The target was a WYL domain-containing protein from Secundilactobacillus similis, or possibly one domain of it.

Target sequence: MNAKNEVSNREVYPFRVVFKNNAWYLTGYSIERKATCSFKLTRLSDLNVEQTDHPEVTGQPWLTESTVQSTPVPQIQVRLRLAERLKYRVFEAFPKSDINQNKSGEFEVVTMVNEGDWMVTYLLSFGSGLTVLAPQSLRDQLRSEVQKILANY

Its site comprised a face of β-strands, with adjoining loops and a short helix. The starting design, an 88-residue minibinder, met it with three helices and a C-terminal strand.

Starting design: NISINDLVKIYINEFIEYLKSAKSLKEFRERAKKFTEEAIKKIKKEYLKQYGIPLSEETIRVYKLAFLISAVIEAYRLGLEPEKLKIN

Co-folded model of the target and the binder:
Amino acid sequence: MNAKNEVSNREVYPFRVVFKNNAWYLTGYSIERKATCSFKLTRLSDLNVEQTDHPEVTGQPWLTESTVQSTPVPQIQVRLRLAERLKYRVFEAFPKSDINQNKSGEFEVVTMVNEGDWMVTYLLSFGSGLTVLAPQSLRDQLRSEVQKILANY
Amino acid sequence: NISINDLVKIYINEFIEYLKSAKSLKEFRERAKKFTEEAIKKIKKEYLKQYGIPLSEETIRVYKLAFLISAVIEAYRLGLEPEKLKIN
Repeated sequence: MNAKNEVSNREVYPFRVVFKNNAWYLTGYSIERKATCSFKLTRLSDLNVEQTDHPEVTGQPWLTESTVQSTPVPQIQVRLRLAERLKYRVFEAFPKSDINQNKSGEFEVVTMVNEGDWMVTYLLSFGSGLTVLAPQSLRDQLRSEVQKILANY
Repeated sequence: NISINDLVKIYINEFIEYLKSAKSLKEFRERAKKFTEEAIKKIKKEYLKQYGIPLSEETIRVYKLAFLISAVIEAYRLGLEPEKLKIN
């Protein structure tokens, strides 16, 4: 089975599927890395299920214990405004308790977002219907990135 | 209203319990396919009921992956088939 794959030819013994940080993850043991790894399901182009040729891994205590390779990702609170046309994305992306809808139909979302290099890219994926209201540092980062994008056109 | 991702968590837990009573790999696979198909249908209906628009194909794909991976893990834990995932 062919798959578009960010991590080519990695073999993983899975031990849980978890929903965290508004995304679904596979947690498993990477044979190549000899370590526990986490993989965001949206980034998996395809998965192939194969019979293992490493029987010593089957039933091992590491299925219940962690050789932790994941690093906690700091989160920041953000305040967002999203256009009504984004309703589909808003309710898929954010906990319902974080979402408020105003009289004009716009959404205001106060939520926690993983801080890091991918934060700006994630927020930009919402397109022109997204406005970051807080924090100011994030507003500045988005403005800077949008200006770079604009300069290409 | 229950969030759709919480509903998916509930269905995955029910899925795992349903798979545990399978007595053969053939039965296990038949149960996994049947349950996943019905669960996805119910999730799509609930989403449409709550939000008035269809669930995205990308999100459906992610949920199908979550069920598939859960089945692989459970087959392994039951000793039915030691399997690994290959991410290409």

No binding was measured; all structures and outcomes were computed predictions. Each trial mutated the current lead, initially the starting design.

## Trial 1: Y47I and I69M

Binder Y47, in helix 2, touched target E92, while I69, in helix 3, rested on target V17 and L26. With Y47I and I69M, the design was predicted to fall behind the current lead. I47 made no lasting contact, M69 traded target V17 for L47, and binder S56 lost its hydrogen bond to target E92. Either region could have been responsible.

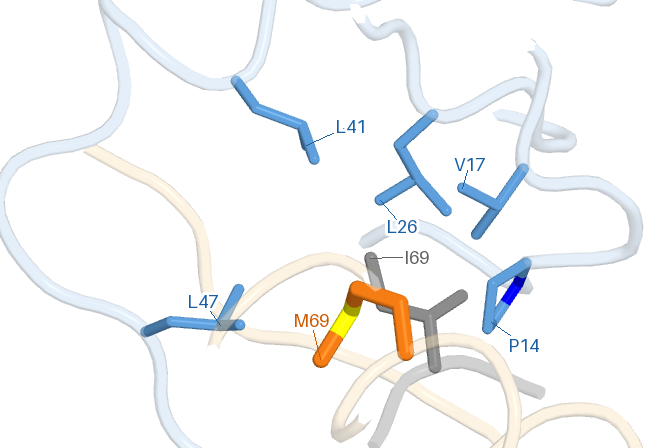
I69M near target V17, L26 and L47, with the old side chain gray, the new one orange and target residues blue. Dashes in these pictures mark polar contacts in a single prediction; the text goes by what most predictions agree on, which may be fewer bonds.

## Trial 2: S56V and R61L

Binder loop residue S56 hydrogen-bonded to target E92, and R61, in helix 3, to the backbone of target T42 and L44. With S56V and R61L, predicted affinity fell sharply. The complex could not be modelled reliably, perhaps because neither new side chain could donate a hydrogen bond.

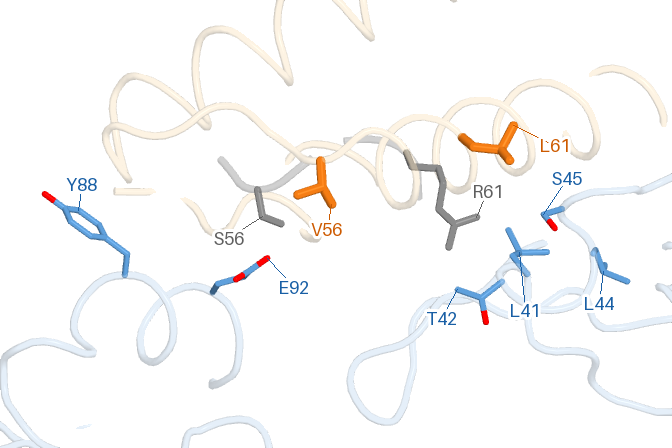
R61L and S56V with target T42, L44 and E92.

## Trial 3: V72T and K86E

Binder V72, in helix 3, contacted target P14 and V49; K86, in the strand, paired with the backbone of target N48 and lay against E50. The computed outcome of V72T with K86E was strongly negative for binding. No trustworthy arrangement emerged. A hydroxyl in a nonpolar patch and a carboxylate beside target E50 were both plausible causes.

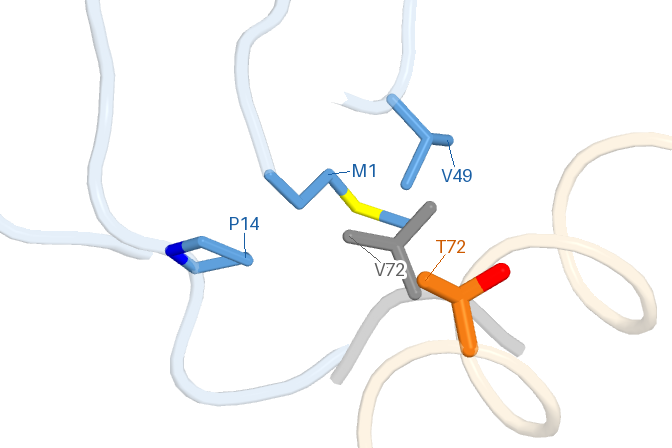
V72T with target P14 and V49.

## Trial 4: I73T and K86L

Binder I73, in helix 3, covered target P14, F15 and R16, and K86 adjoined target N48 and E50. Introducing I73T and K86L was predicted to leave binding about intact. T73 gave up target R16, while L86 kept the backbone bond and touched target E11 as well as E50. Position 86 apparently did not require a positive charge.

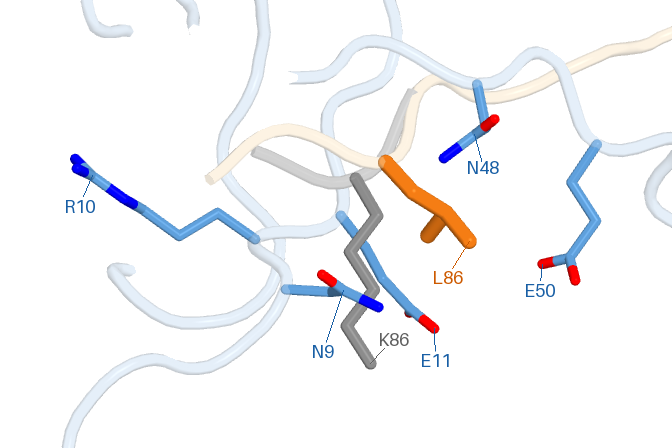
K86L with target E11, N48 and E50.

## Trial 5: N5H and I73M

Binder N5, in helix 1, touched target F19 and hydrogen-bonded to W24, while I73 spanned target P14 to R16. The modelled effect of N5H and I73M on binding was negative. H5 lost the hydrogen bond, and M73 retained only target F15. A β-branched residue, whether isoleucine or threonine, may have suited position 73 better.

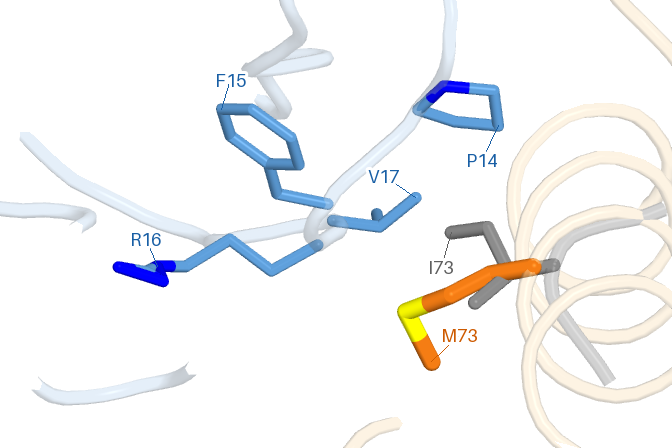
I73M with target P14, F15 and R16.

## Trial 6: N5Y and V8N

In binder helix 1, N5 met target F19 and W24, and V8 also leaned on W24. Carrying N5Y and V8N, the binder was expected to bind about as strongly. Y5 contacted only target F19, but N8 now hydrogen-bonded to target W24, possibly replacing the bond lost at position 5.

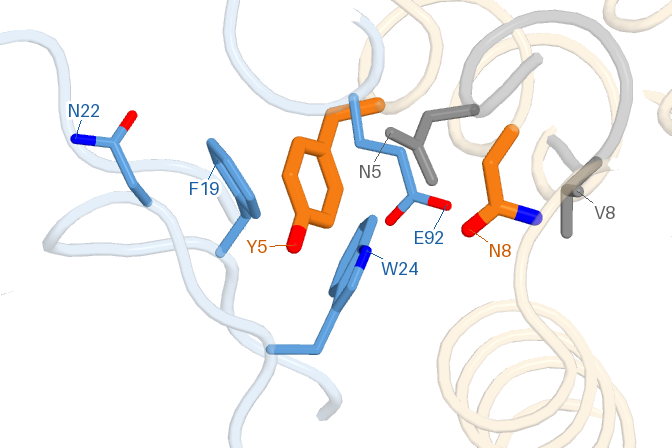
N5Y and V8N with target F19 and W24.

## Trial 7: K84I and I87M

In the binder strand, K84 formed a salt bridge with target E11 and touched Y13, E50 and T52; I87 contacted target F39, L44 and L47. K84I with I87M was predicted to come out ahead, and this design became the current lead. Both positions kept their backbone bonds. I84 added target V12 and I31, M87 exchanged target F39 for V12, and binder K86 formed salt bridges with target E11 and E50. Isoleucine's preference for strands may have helped, with K86 taking over the charge pairing.

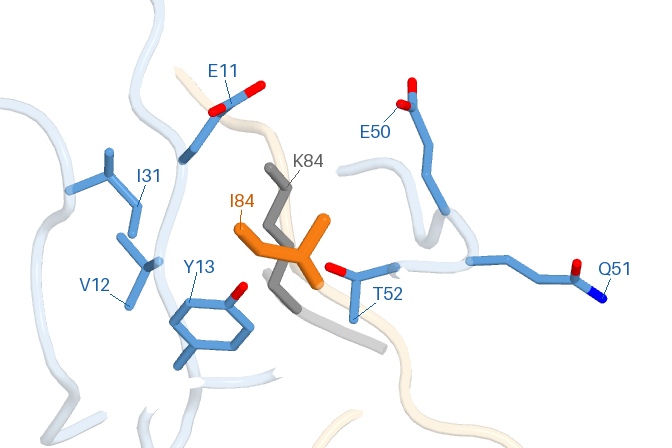
K84I with target E11, V12, Y13, I31, E50 and T52.

## Trial 8: R77E and E83I

Binder R77, in helix 3, grazed target F15, and E83, in the strand, lay along target V49 and E50. With R77E and E83I, predicted affinity fell. E77 had no persistent partner, I83 kept only target V49, and binder I84 lost target Y13. Weakened packing along the strand was one possible explanation.

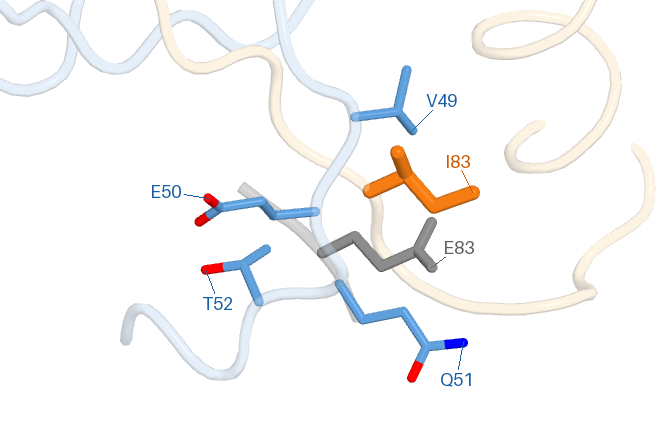
E83I with target V49 and E50.

## Trial 9: E58Y and R61K

In binder helix 3, E58 brushed target T42, and R61 bonded to the backbone of target T42 and L44. Against the current lead, E58Y with R61K was computed to be negative for binding. Y58 settled against target T42, but K61 held no stable contact. Together with trial 2, this suggested that arginine's reach and multiple hydrogen-bond donors mattered beyond its charge, although R61 was never mutated alone.

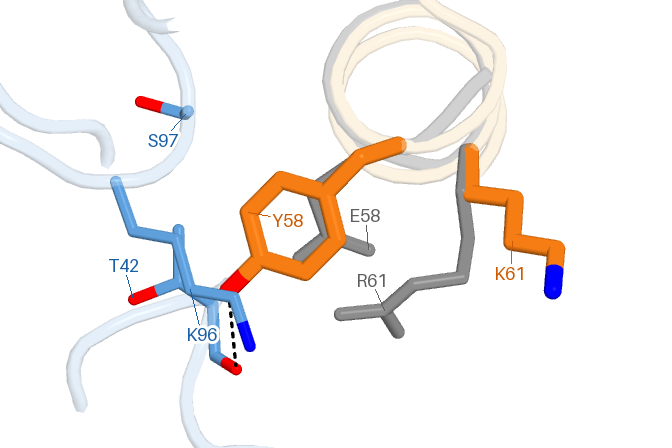
R61K and E58Y near target T42, with the old binder superimposed on the new pose.

## Trial 10: K9Q and P82N

Binder K9, in helix 1, lay across target F19 and W24; loop residue P82 touched target T52 and bonded to its backbone. Introducing K9Q and P82N was expected to leave binding essentially unchanged. Q9 retained only target W24, and N82 kept the backbone bond, which evidently did not depend on proline.

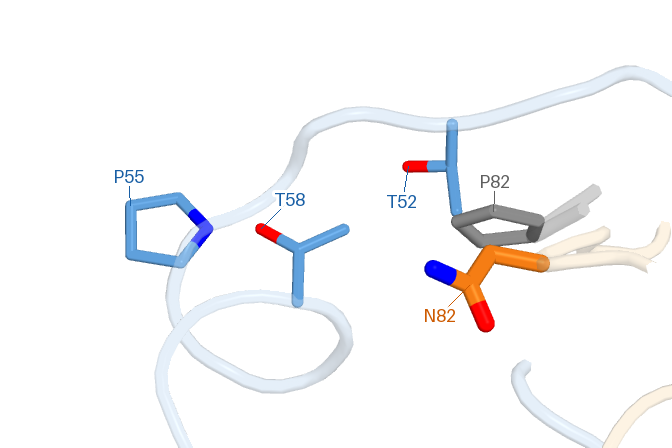
P82N with target T52, P55 and T58.

## Trial 11: I12T and I69L

Binder I12, in helix 1, contacted target W24, and I69 now touched target V17, L26 and L47. The predicted effect of I12T and I69L on binding was negative. T12 lost target W24. L69 added target L41, but binder L65 shifted off target L47 and binder L68 left target V49. Reduced cover of the tryptophan or disturbed packing along helix 3 could have accounted for the decline.

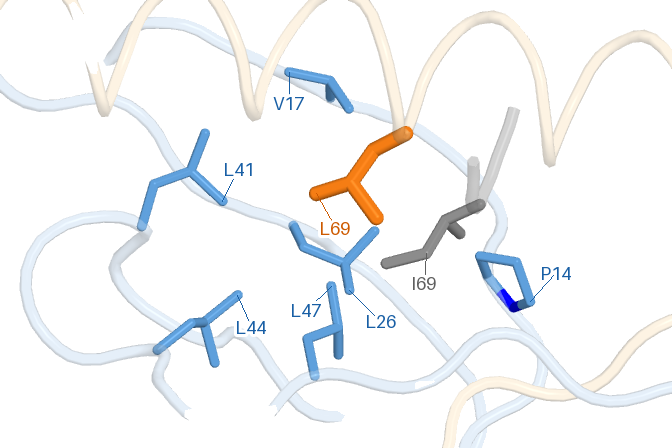
I69L with target V17, L26, L41 and L47.

## Trial 12: Y51N and P82H

Binder Y51, in helix 2, only skimmed target E92, and P82 sat against target T52. With Y51N and P82H, the binder was predicted to bind more strongly, and both mutations entered the current lead. N51 made no regular contact, and H82 kept just the backbone bond to target T52. These contacts did not explain the gain.

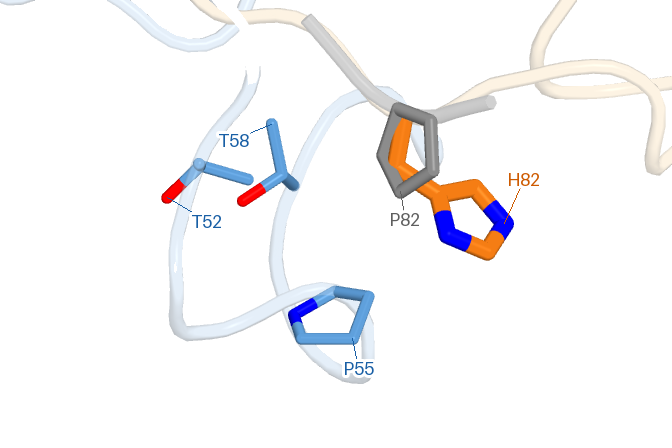
P82H with target T52, P55 and T58.

## Trial 13: K9I and Y76A

Binder K9 contacted target F19 and W24, while Y76, in helix 3, by now made only slight contact with target T58 and G59. K9I with Y76A was predicted to surpass the current lead and replaced it. I9 kept both aromatic partners, and A76 lightly touched target Y13 and L63. Binder A66, V72 and H82 gained contacts with target W24, P14 and T58, respectively. Removing the bulky tyrosine may have let helix 3 settle, and isoleucine plausibly suited the aromatic rings.

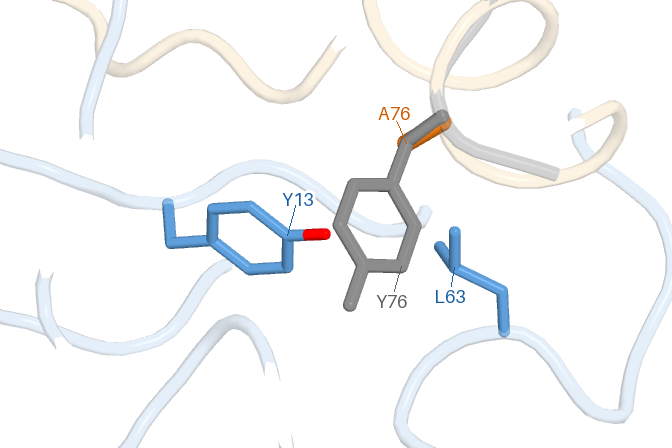
Y76A near target Y13 and L63, with the old binder superimposed on the new pose.

## Trial 14: S70W and E81D

Binder S70, in helix 3, grazed target V17 and T67, and loop residue E81 hydrogen-bonded to target Q51. With S70W and E81D, predicted affinity stayed about where it was, so neither was retained. W70 contacted target R16 and V17 and bonded to the latter's backbone, while D81 preserved the bond to target Q51. The loss of binder H82's contact with target T58 may have offset these additions.

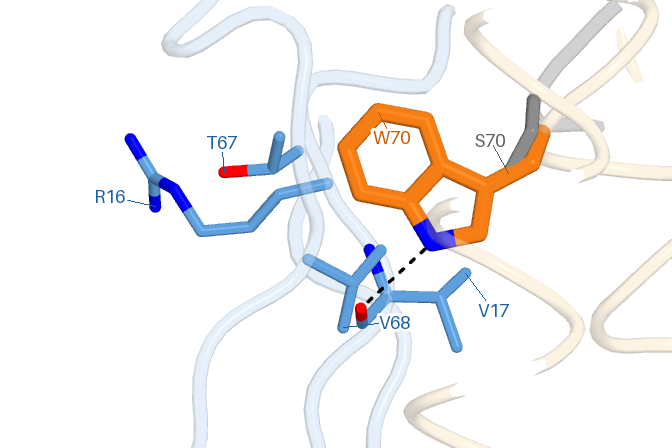
S70W with target R16, V17 and T67.

## Trial 15: E74R and L85K

Binder E74, in helix 3, hydrogen-bonded to target T67; L85, in the strand, paired with the backbone of target V12 and nestled among P14, L26 and L47. The computed outcome of E74R with L85K was strongly negative for binding. The binder shifted, and neither new residue maintained contact. Placing a charge in the leucine's hydrophobic pocket was the likelier cause, though E74R may have contributed.

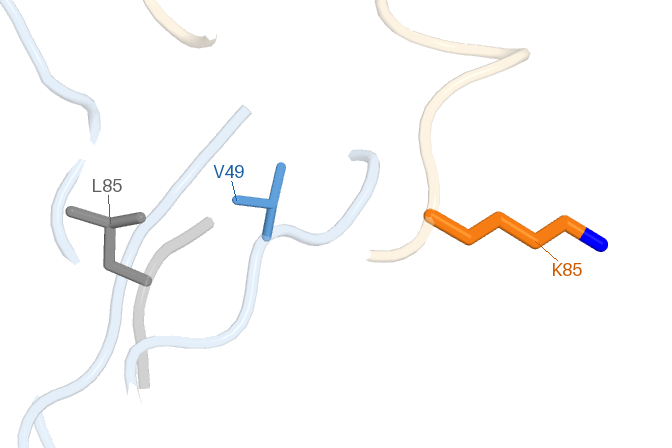
L85K near target V49, with the old binder superimposed on the new pose.

## What the predictions favored

The best design came from trial 13 and carried K9I, Y51N, Y76A, P82H, K84I and I87M. It was predicted to bind far better than the starting design, with a confidently modelled interface.

Final design: NISINDLVIIYINEFIEYLKSAKSLKEFRERAKKFTEEAIKKIKKEYLKQNGIPLSEETIRVYKLAFLISAVIEAARLGLEHEILKMN

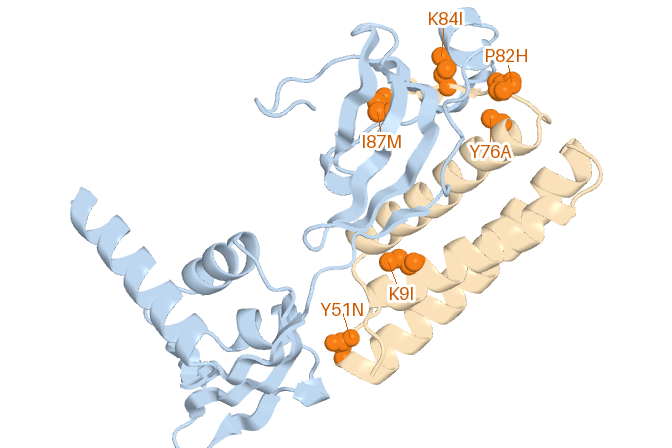
The final complex, with the target pale blue, the binder pale orange and side chains differing from the start as orange spheres.

Because mutations came in pairs, individual preferences remained inferences. The predictions favored a binder strand bonded to the backbone of target R10, V12, N48 and E50, with nonpolar side chains at binder positions 84, 85 and 87, and lysine at 86 between target E11 and E50. In helix 3, they favored I69, V72 and a β-branched residue at 73 over target P14, V17, L26 and V49, arginine at 61 for the backbone of target T42 and L44, and alanine at 76. In helix 1, they favored nonpolar residues at 9 and 12 against target W24, with a hydrogen bond to it from position 5 or 8.

Designs fared worse in the predictions when they replaced binder R61 or I69, put polar groups at 12, 72 or 85, or placed glutamate at 86 beside the target's own glutamates.